# Fitting a minibinder to the loops of a TatD family hydrolase

The binder covered a surface made mostly of loops on a TatD family hydrolase from Armatimonadota. Arginine side chains shared this patch with prolines and exposed backbone, offering charges, nonpolar surfaces and hydrogen-bonding partners close together. The target and binder were modelled as a complex, so every structure and binding outcome here is a prediction rather than a measurement.

Target sequence: MFIDTHCHLNHERLRDDLQGCLERALAADVRKMIVVGYDGPSSEEALRLSLAHPGILYAAIGIHPHDATTWNDAIAARFRELARMDAVVAIGEIGLDFYRDLSPREQQYRAFEEQLRLAKELDLPVIIHCREAYEETLSVLAAHPLPGVMHCWGGTPEQAQRAASLGLALGFGGTLTFPSAQNVRDSAMCIAPEHLLLETDAPYLAPAPYRGRRNEPAFTRIVAEKLAGLRCLDLDQVASITTQNAYRLFPKLALPP

Starting binder, 63 residues: MKFIEVLGRLSPEERFFFLESMIDFMEEEGVDLKNVSDEELDRRMMKFLEENSPELLKELEAQ

The two are predicted to dock like this:
Amino acid sequence: MFIDTHCHLNHERLRDDLQGCLERALAADVRKMIVVGYDGPSSEEALRLSLAHPGILYAAIGIHPHDATTWNDAIAARFRELARMDAVVAIGEIGLDFYRDLSPREQQYRAFEEQLRLAKELDLPVIIHCREAYEETLSVLAAHPLPGVMHCWGGTPEQAQRAASLGLALGFGGTLTFPSAQNVRDSAMCIAPEHLLLETDAPYLAPAPYRGRRNEPAFTRIVAEKLAGLRCLDLDQVASITTQNAYRLFPKLALPP
Amino acid sequence: MKFIEVLGRLSPEERFFFLESMIDFMEEEGVDLKNVSDEELDRRMMKFLEENSPELLKELEAQ
Repeated sequence: MFIDTHCHLNHERLRDDLQGCLERALAADVRKMIVVGYDGPSSEEALRLSLAHPGILYAAIGIHPHDATTWNDAIAARFRELARMDAVVAIGEIGLDFYRDLSPREQQYRAFEEQLRLAKELDLPVIIHCREAYEETLSVLAAHPLPGVMHCWGGTPEQAQRAASLGLALGFGGTLTFPSAQNVRDSAMCIAPEHLLLETDAPYLAPAPYRGRRNEPAFTRIVAEKLAGLRCLDLDQVASITTQNAYRLFPKLALPP
Repeated sequence: MKFIEVLGRLSPEERFFFLESMIDFMEEEGVDLKNVSDEELDRRMMKFLEENSPELLKELEAQ
């Protein structure tokens, strides 16, 4: 089986086709999906979806760096309440985005570091967003050791080895298949297998041969096939390695519904 | 195949993801989207479809 460790089934563009997405995911042997929040409302919706689909959908709750200015004590208190549910498997999506820079960097750091402390308090792993800030993000994570995944890995192979040395997993999605993304493929080939995770980031970043379409969790299988080719493994080996890694990083995925 | 004709054949949702991916692809190639000619846009789109989205290309050709 496969696990999509990062999708946005809480997104309006997937909402009207949720049942279809789940049916196609099952047909592709993608049997568990982490629905990732990025602000207050989307975190609430991720939980709602996970409770409606026990054993299939799980939630991550977090404030994305684009929305860092909305992070405050009231949201932190709400996240503590939500995290009491076993369906909440991670704090995320959190981190730094210096490409878009949609929030002041001081506020991005504050929200990131305070959510790392919250994750440690709650004994939950973290799901990390990073765009054009790999050195800065790794520096923060070195100061806040926690289990976590660098979602949608886009850094260099050297940075991938550094993330792995901190105990972090790397999330690989549709960009693994993009012709321009040799750095992503090189990273996937150079790290030890226990750091490999699969994801889609649906509805975004559909893999070839479907680039330009709405992505969906079923396409996790396409990413797995690409990874299998790159590492000279069969598909069942990739499924076993990445699913075991997901259970180790997100132990609540193994709990009975 | 012309870019504007492809857009006309896509639903609004399909256009959204197609355009988002085309923008990313052209930025990956270093193309200045503000100054690209219609002819270059058509050529870049065909390269995108052939290399990244052959399944969409098959659907467009079947219509």

The binder's second helix met the target's Arg13, Ser180, Pro203 and the loop from Arg211 to Arg214. Its third and fourth helices, with the short link between them, met the target's Pro179 and the stretch from Pro209 to Arg213. Each trial made one or two substitutions in the best design so far and was compared with that design.

## The second helix and the target's arginines

The first trial combined E14N and F17D, and with both included the binder was predicted to underperform the starting design. The binder's Phe17 had rested against the target's Arg13, Pro203, Arg213 and Arg214. Asp17 formed a salt bridge with Arg13 and a hydrogen bond to the Arg214 backbone, but lost Pro203. Binder position 14 only grazed the target either way. The new polar bonds may not have repaid the loss of the ring, although the substitutions were not separated.

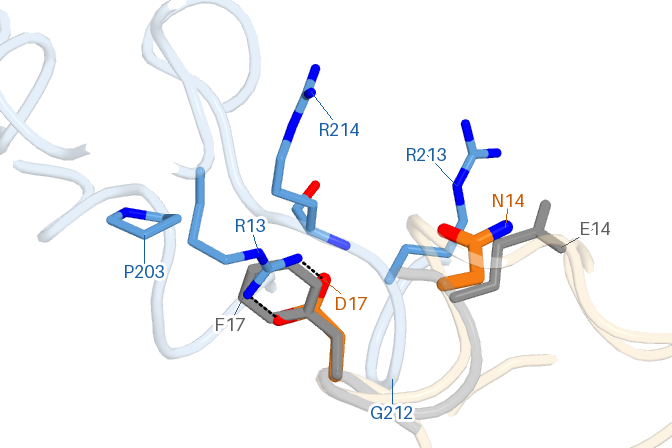
F17D and E14N near the target's Arg13, Pro203, Arg213 and Arg214, with old side chains gray, new ones orange and target residues blue. Throughout, dashed lines are the polar contacts of just the one model drawn; only those that persist from model to model count as bonds in the text.

E28K likely made the binder a much looser one than the starting design. The binder's Glu28 had hydrogen-bonded to the target's Ser180 and formed a salt bridge with its Arg211. The lysine variant could not be placed reliably on the target, so its contacts were unknown. A positive charge facing Arg211 would plausibly have turned attraction into repulsion.

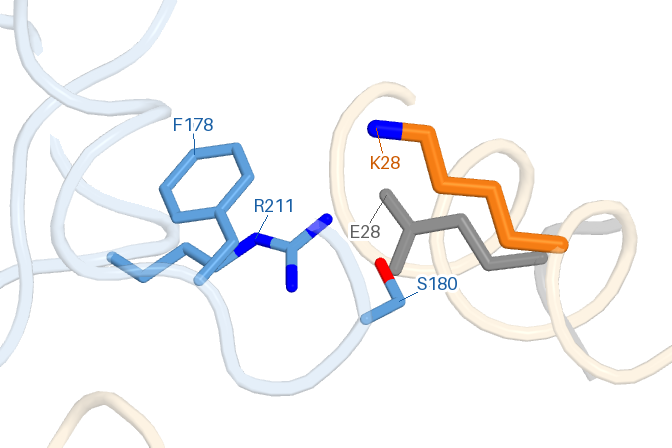
E28K near the target's Phe178, Ser180 and Arg211, with the variant laid onto the earlier design's pose.

## Around the link between the third and fourth helices

Introduced into the binder's third helix, N52Q gave an improved predicted affinity. Like the asparagine, Gln52 lay against the target's Pro179 and Arg211 and hydrogen-bonded to Arg211, including backbone to backbone. The binder's Ser53 even lost a hydrogen bond to the target's Pro209 backbone, so the contacts did not explain the gain. The extra methylene may have let the amide sit more comfortably. N52Q was carried forward.

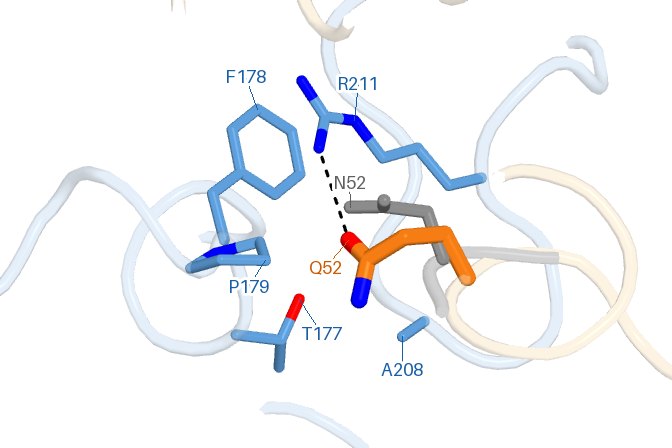
N52Q beside the target's Thr177, Phe178, Pro179 and Arg211.

With F17W and S53V included, the binder was expected to fall far behind the best design so far. Trp17 kept the phenylalanine's partners and added the target's Tyr204. Val53, in the link, still touched the target's Arg211 but had no hydroxyl to bond to its backbone. The binder's Gln52 also lost its backbone bond to Arg211, its Glu55 left the target's Pro209, and its Glu13 switched from the target's Arg214 to Arg13. Either substitution could have unsettled the fit.

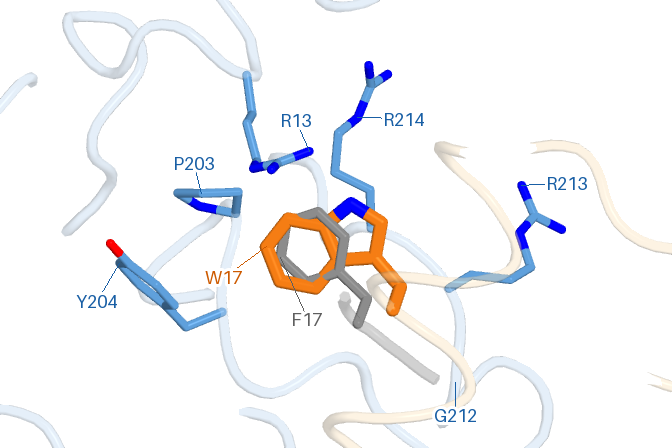
F17W among the target's Arg13, Pro203, Tyr204, Arg213 and Arg214.

E59Q likely left the binder neither tighter nor looser, and it was not kept. Glu59, on the binder's fourth helix, had formed a salt bridge with the target's Arg213, whereas the neutral Gln59 made no lasting contact. That bridge seemed to be worth little, as is common for charge pairs that water can reach.

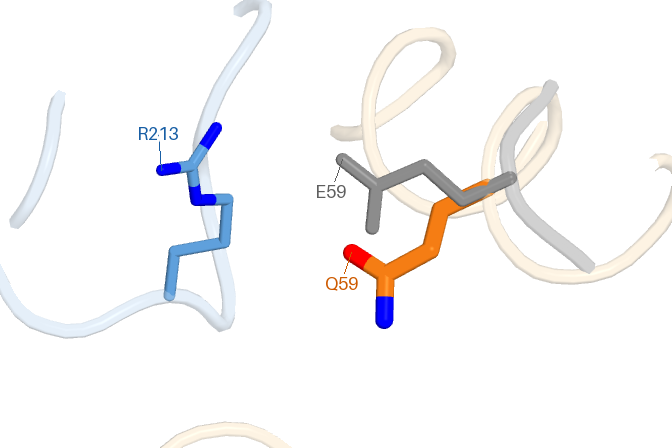
E59Q and the target's Arg213.

Introduced together, F17L and Q52G sharply compromised the predicted affinity. Modelling gave no dependable complex. Leucine removed the binder's ring from beside the target's Pro203, while glycine removed the side chain that had met the target's Pro179 and Arg211. Glycine also tends to destabilize helices, but the share of each substitution was unclear.

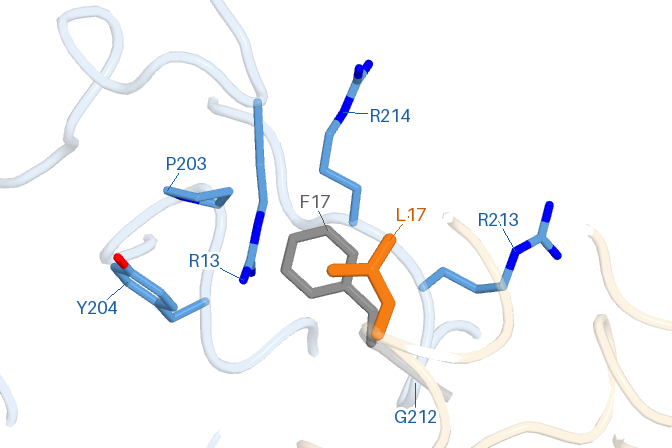
F17L near the target's Arg13, Pro203, Arg213 and Arg214.

A binder carrying E28L and Q52W was predicted to perform far below the best design so far. Its position on the target was uncertain. The binder's Glu28 and Gln52 had both made polar contacts with the target's Arg211. Leucine could supply neither a charge nor a side-chain hydrogen bond, and tryptophan may have been too bulky beside the target's Pro179.

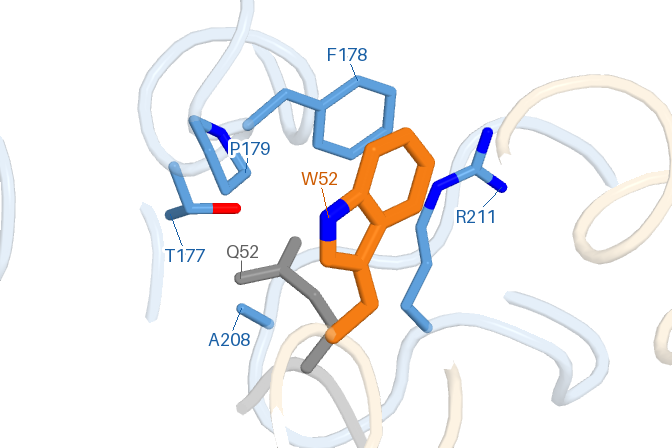
Q52W near the target's Thr177, Phe178, Pro179 and Arg211.

F16Q with S53H likely made the binder much looser. The binder's Phe16 had leaned on the target's Arg13, and its Ser53 had hydrogen-bonded to the target's Arg211 backbone. No trustworthy arrangement emerged for the variant. Losing the aromatic face at one position or crowding the link with a histidine ring at the other could have been responsible.

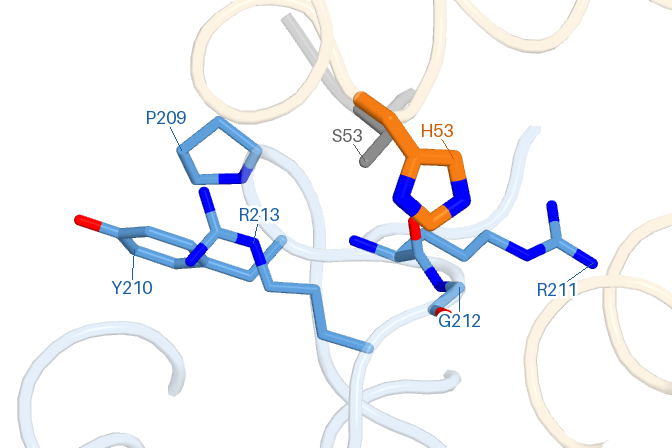
S53H near the target's Pro209, Tyr210 and Arg211, with the variant laid onto the earlier design's pose.

Introduced as a pair, M22L and E55V improved the computed affinity. Position 22, in the binder's second helix, had no regular contact with the target as methionine or leucine. On the fourth helix, Val55 lay against the target's Pro209 and Tyr210, as Glu55 had. A nonpolar side chain may have suited those rings better than a carboxylate, though Leu22 could have helped within the binder's own fold. Both were carried forward.

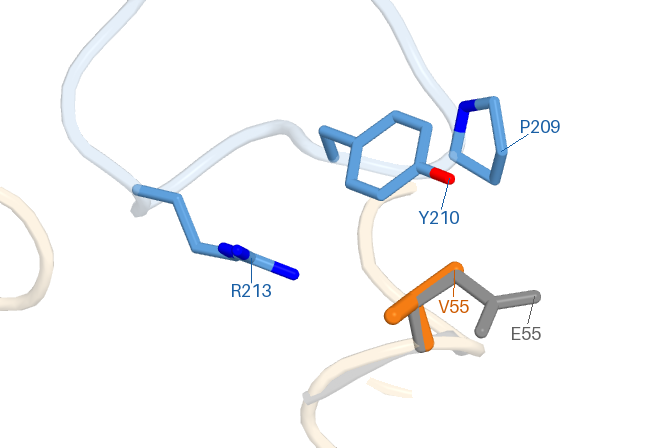
E55V beside the target's Pro209, Tyr210 and Arg213.

With F48W and Q52I in its third helix, the binder was expected to trail the best design so far by a wide margin. The binder's Phe48 and Gln52 had both pressed against the target's Arg211, and the variant had no reliable placement. A larger ring may have crowded that arginine, while isoleucine lacked glutamine's hydrogen-bonding amide.

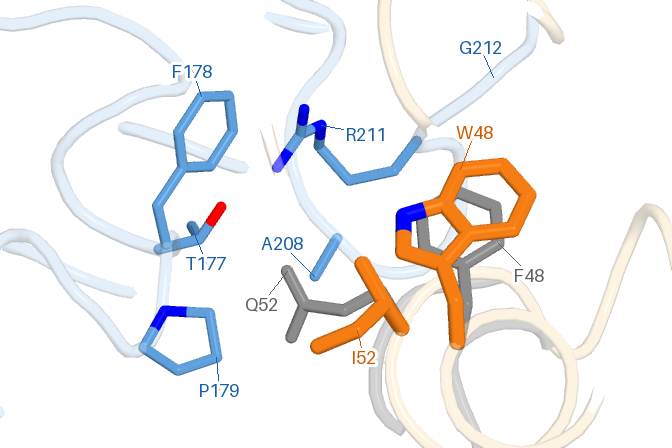
Q52I and F48W near the target's Pro179, Ala208 and Arg211.

D38S with S53N likely made the binder neither tighter nor looser. Position 38, in the third helix, had no persistent target contact before or after. Asn53 kept the serine's hydrogen bond to the target's Arg211 backbone and also lay against Pro209, Tyr210 and Arg211, while the binder's Glu59 lost its bridge to the target's Arg213. The broader contact brought no clear net gain, and the pair was not kept.

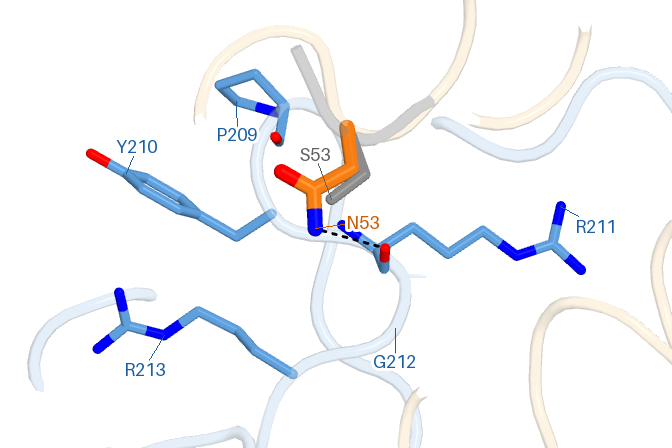
S53N beside the target's Pro209, Tyr210 and Arg211.

## The second helix along the target's loops

Introduced alone, F17L compromised the predicted affinity. Of the binder phenylalanine's partners, the target's Arg13, Pro203, Arg213 and Arg214, leucine retained only Arg214. The binder's Glu13 also lost its salt bridge to Arg214, although its Leu56 gained contact with Arg213. Nonpolar character alone appeared insufficient here. A flat ring can span the site and lie against arginine's planar, charged end in a way that leucine cannot.

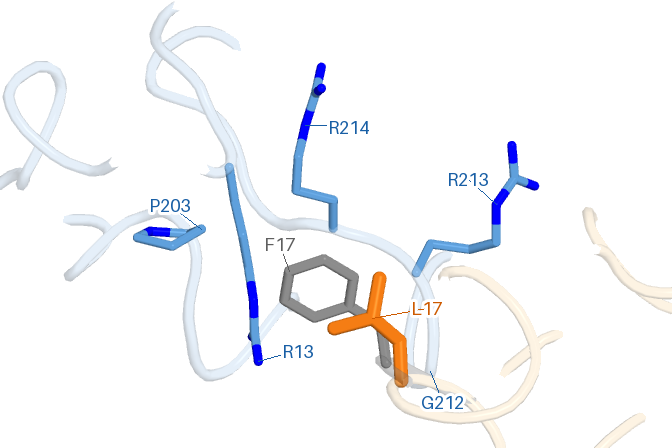
F17L among the target's Arg13, Pro203, Arg213 and Arg214.

With F16Y and E28D included, the binder was predicted to track the best design so far closely. Tyr16 preserved the aromatic contact with the target's Arg13. The shorter Asp28 still hydrogen-bonded to the target's Ser180 but lost the bridge to Arg211. The binder's Asp24 formed a bridge to that arginine instead, and its Phe25 came into contact with it, which may have compensated. Neither substitution was kept.

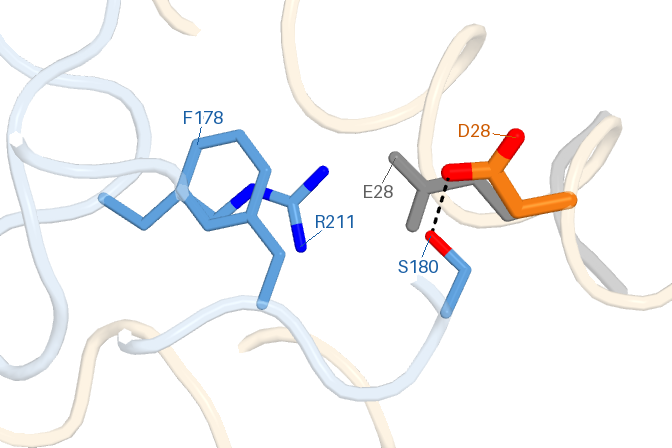
E28D near the target's Phe178, Ser180 and Arg211.

F17Y with E28K likely loosened binding greatly. The variant could not be modelled on the target with confidence. Tyrosine added a hydroxyl to the binder's ring near the target's Pro203, and lysine again replaced the acid that had met the target's Ser180 and Arg211. Since E28K alone had produced a similarly large drop, this trial revealed little about Tyr17.

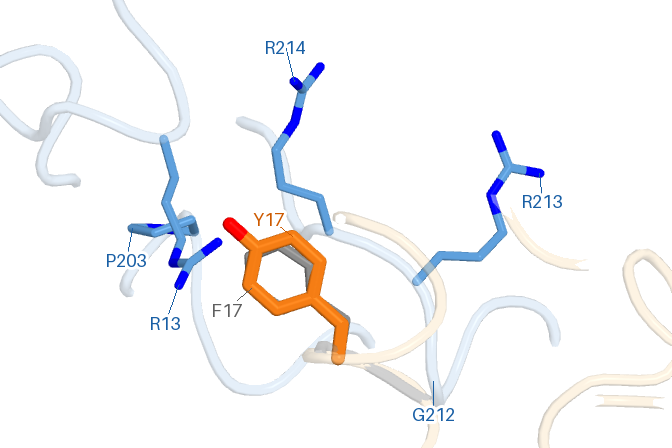
F17Y near the target's Arg13, Pro203, Arg213 and Arg214, with the variant laid onto the earlier design's pose.

## Facing the target's Pro209 to Gly212 stretch

Introduced together, S21G and S53N gave an improved predicted affinity. Ser21, in the binder's second helix, had hydrogen-bonded to the target's Gly212 backbone, whereas Gly21 only brushed Arg211 and Gly212. Asn53 again kept the bond to the target's Arg211 backbone and spread across Pro209, Tyr210 and Arg211, and the binder's Glu59 again lost its salt bridge. Because S53N had made little difference alongside D38S, the glycine may have mattered, perhaps by leaving room for the target's loop. S21G was never tested alone, however. Both were carried forward.

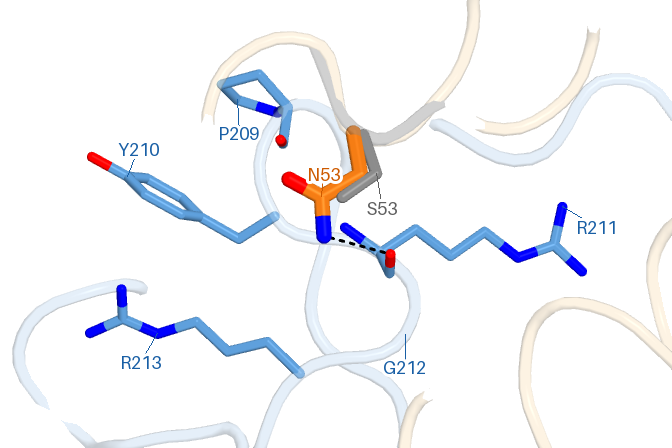
S53N against the target's Pro209, Tyr210 and Arg211.

With F17Y and G21A included, the binder was expected to underperform the best design so far. Tyr17 kept the target's Pro203, Arg213 and Arg214 but lost Arg13. Ala21 made firmer contact with the target's Arg211 than glycine had. The added hydroxyl may have shifted the ring, or the added methyl may have held the loop away, and the trial could not distinguish these possibilities.

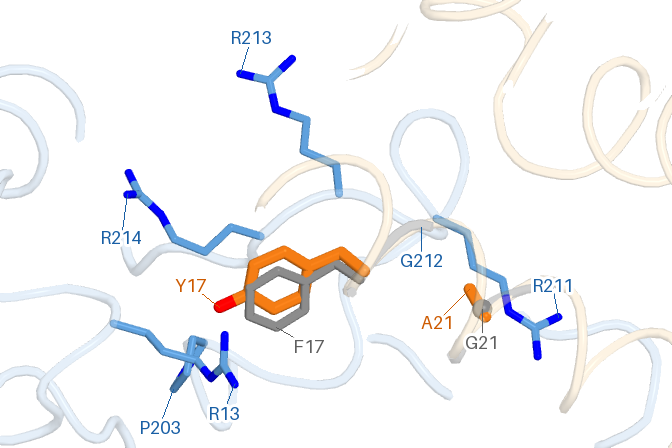
F17Y and G21A near the target's Arg13, Pro203, Arg211 and Gly212.

E51R with P54A likely made the binder looser. Position 51, in the third helix, only skimmed the target's Ala208 with either charge. The binder's Pro54 had rested on the target's Pro209, and Ala54 exchanged that contact for a backbone hydrogen bond. The binder's Asn53 also left Pro209, while its Gln52 gained a bond to the target's Thr177 backbone. Reduced cover over Pro209 may have outweighed the new bonds, or Arg51 may have been unwelcome near an arginine-rich surface.

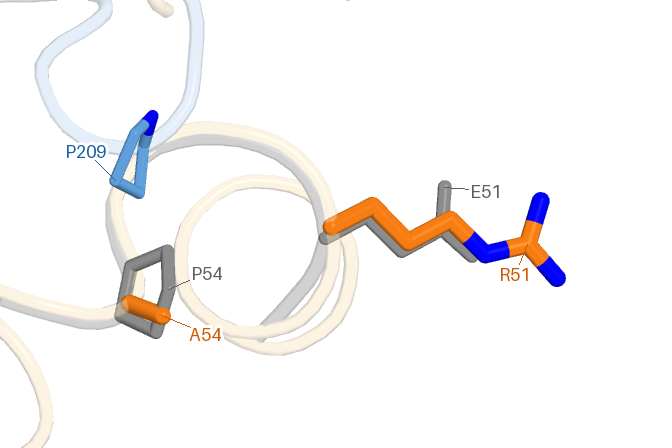
P54A and E51R, shown with the target's Pro209.

## The interface as a whole

The best design overall carried S21G, M22L, N52Q, S53N and E55V. It was predicted to bind far better than the starting design, and its interface was modelled with confidence.

Final binder: MKFIEVLGRLSPEERFFFLEGLIDFMEEEGVDLKNVSDEELDRRMMKFLEEQNPVLLKELEAQ

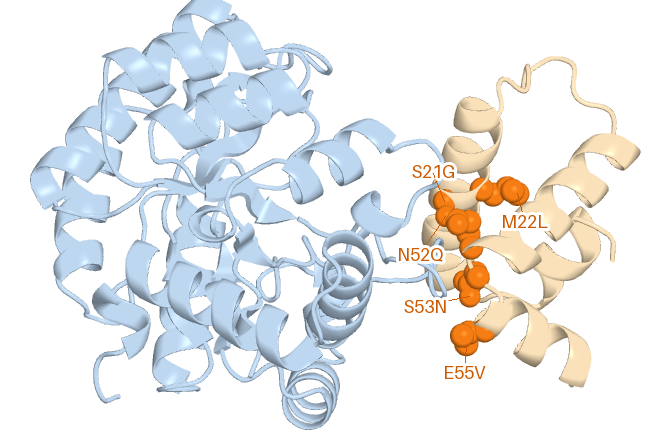
The whole final complex, with the target pale blue, the binder pale orange and side chains that differ from the start shown as orange spheres.

On the binder's second helix, the predictions favored phenylalanine at position 17, spanning the target's Arg13, Pro203, Arg213 and Arg214. Every variant with a replacement there fared worse, though only leucine was tested alone. They also favored an aromatic ring at 16 against the target's Arg13 and an acid at 28 near its Ser180 and Arg211. Glycine at 21 and leucine at 22 belonged to favored pairs.

Around the link, the predictions favored Phe48 and Gln52 against the target's Arg211, with a small polar residue at 53 bonding to that arginine's backbone. The binder's Pro54 and Val55 covered the target's Pro209, with Val55 also meeting Tyr210, while the charge at binder position 59 appeared dispensable.

The clearest things to avoid were lysine at 28 and loss of the ring at 17. On the weaker evidence of paired substitutions, the predictions also disfavored tryptophan at 48, glycine or large nonpolar residues at 52, and valine or histidine at 53.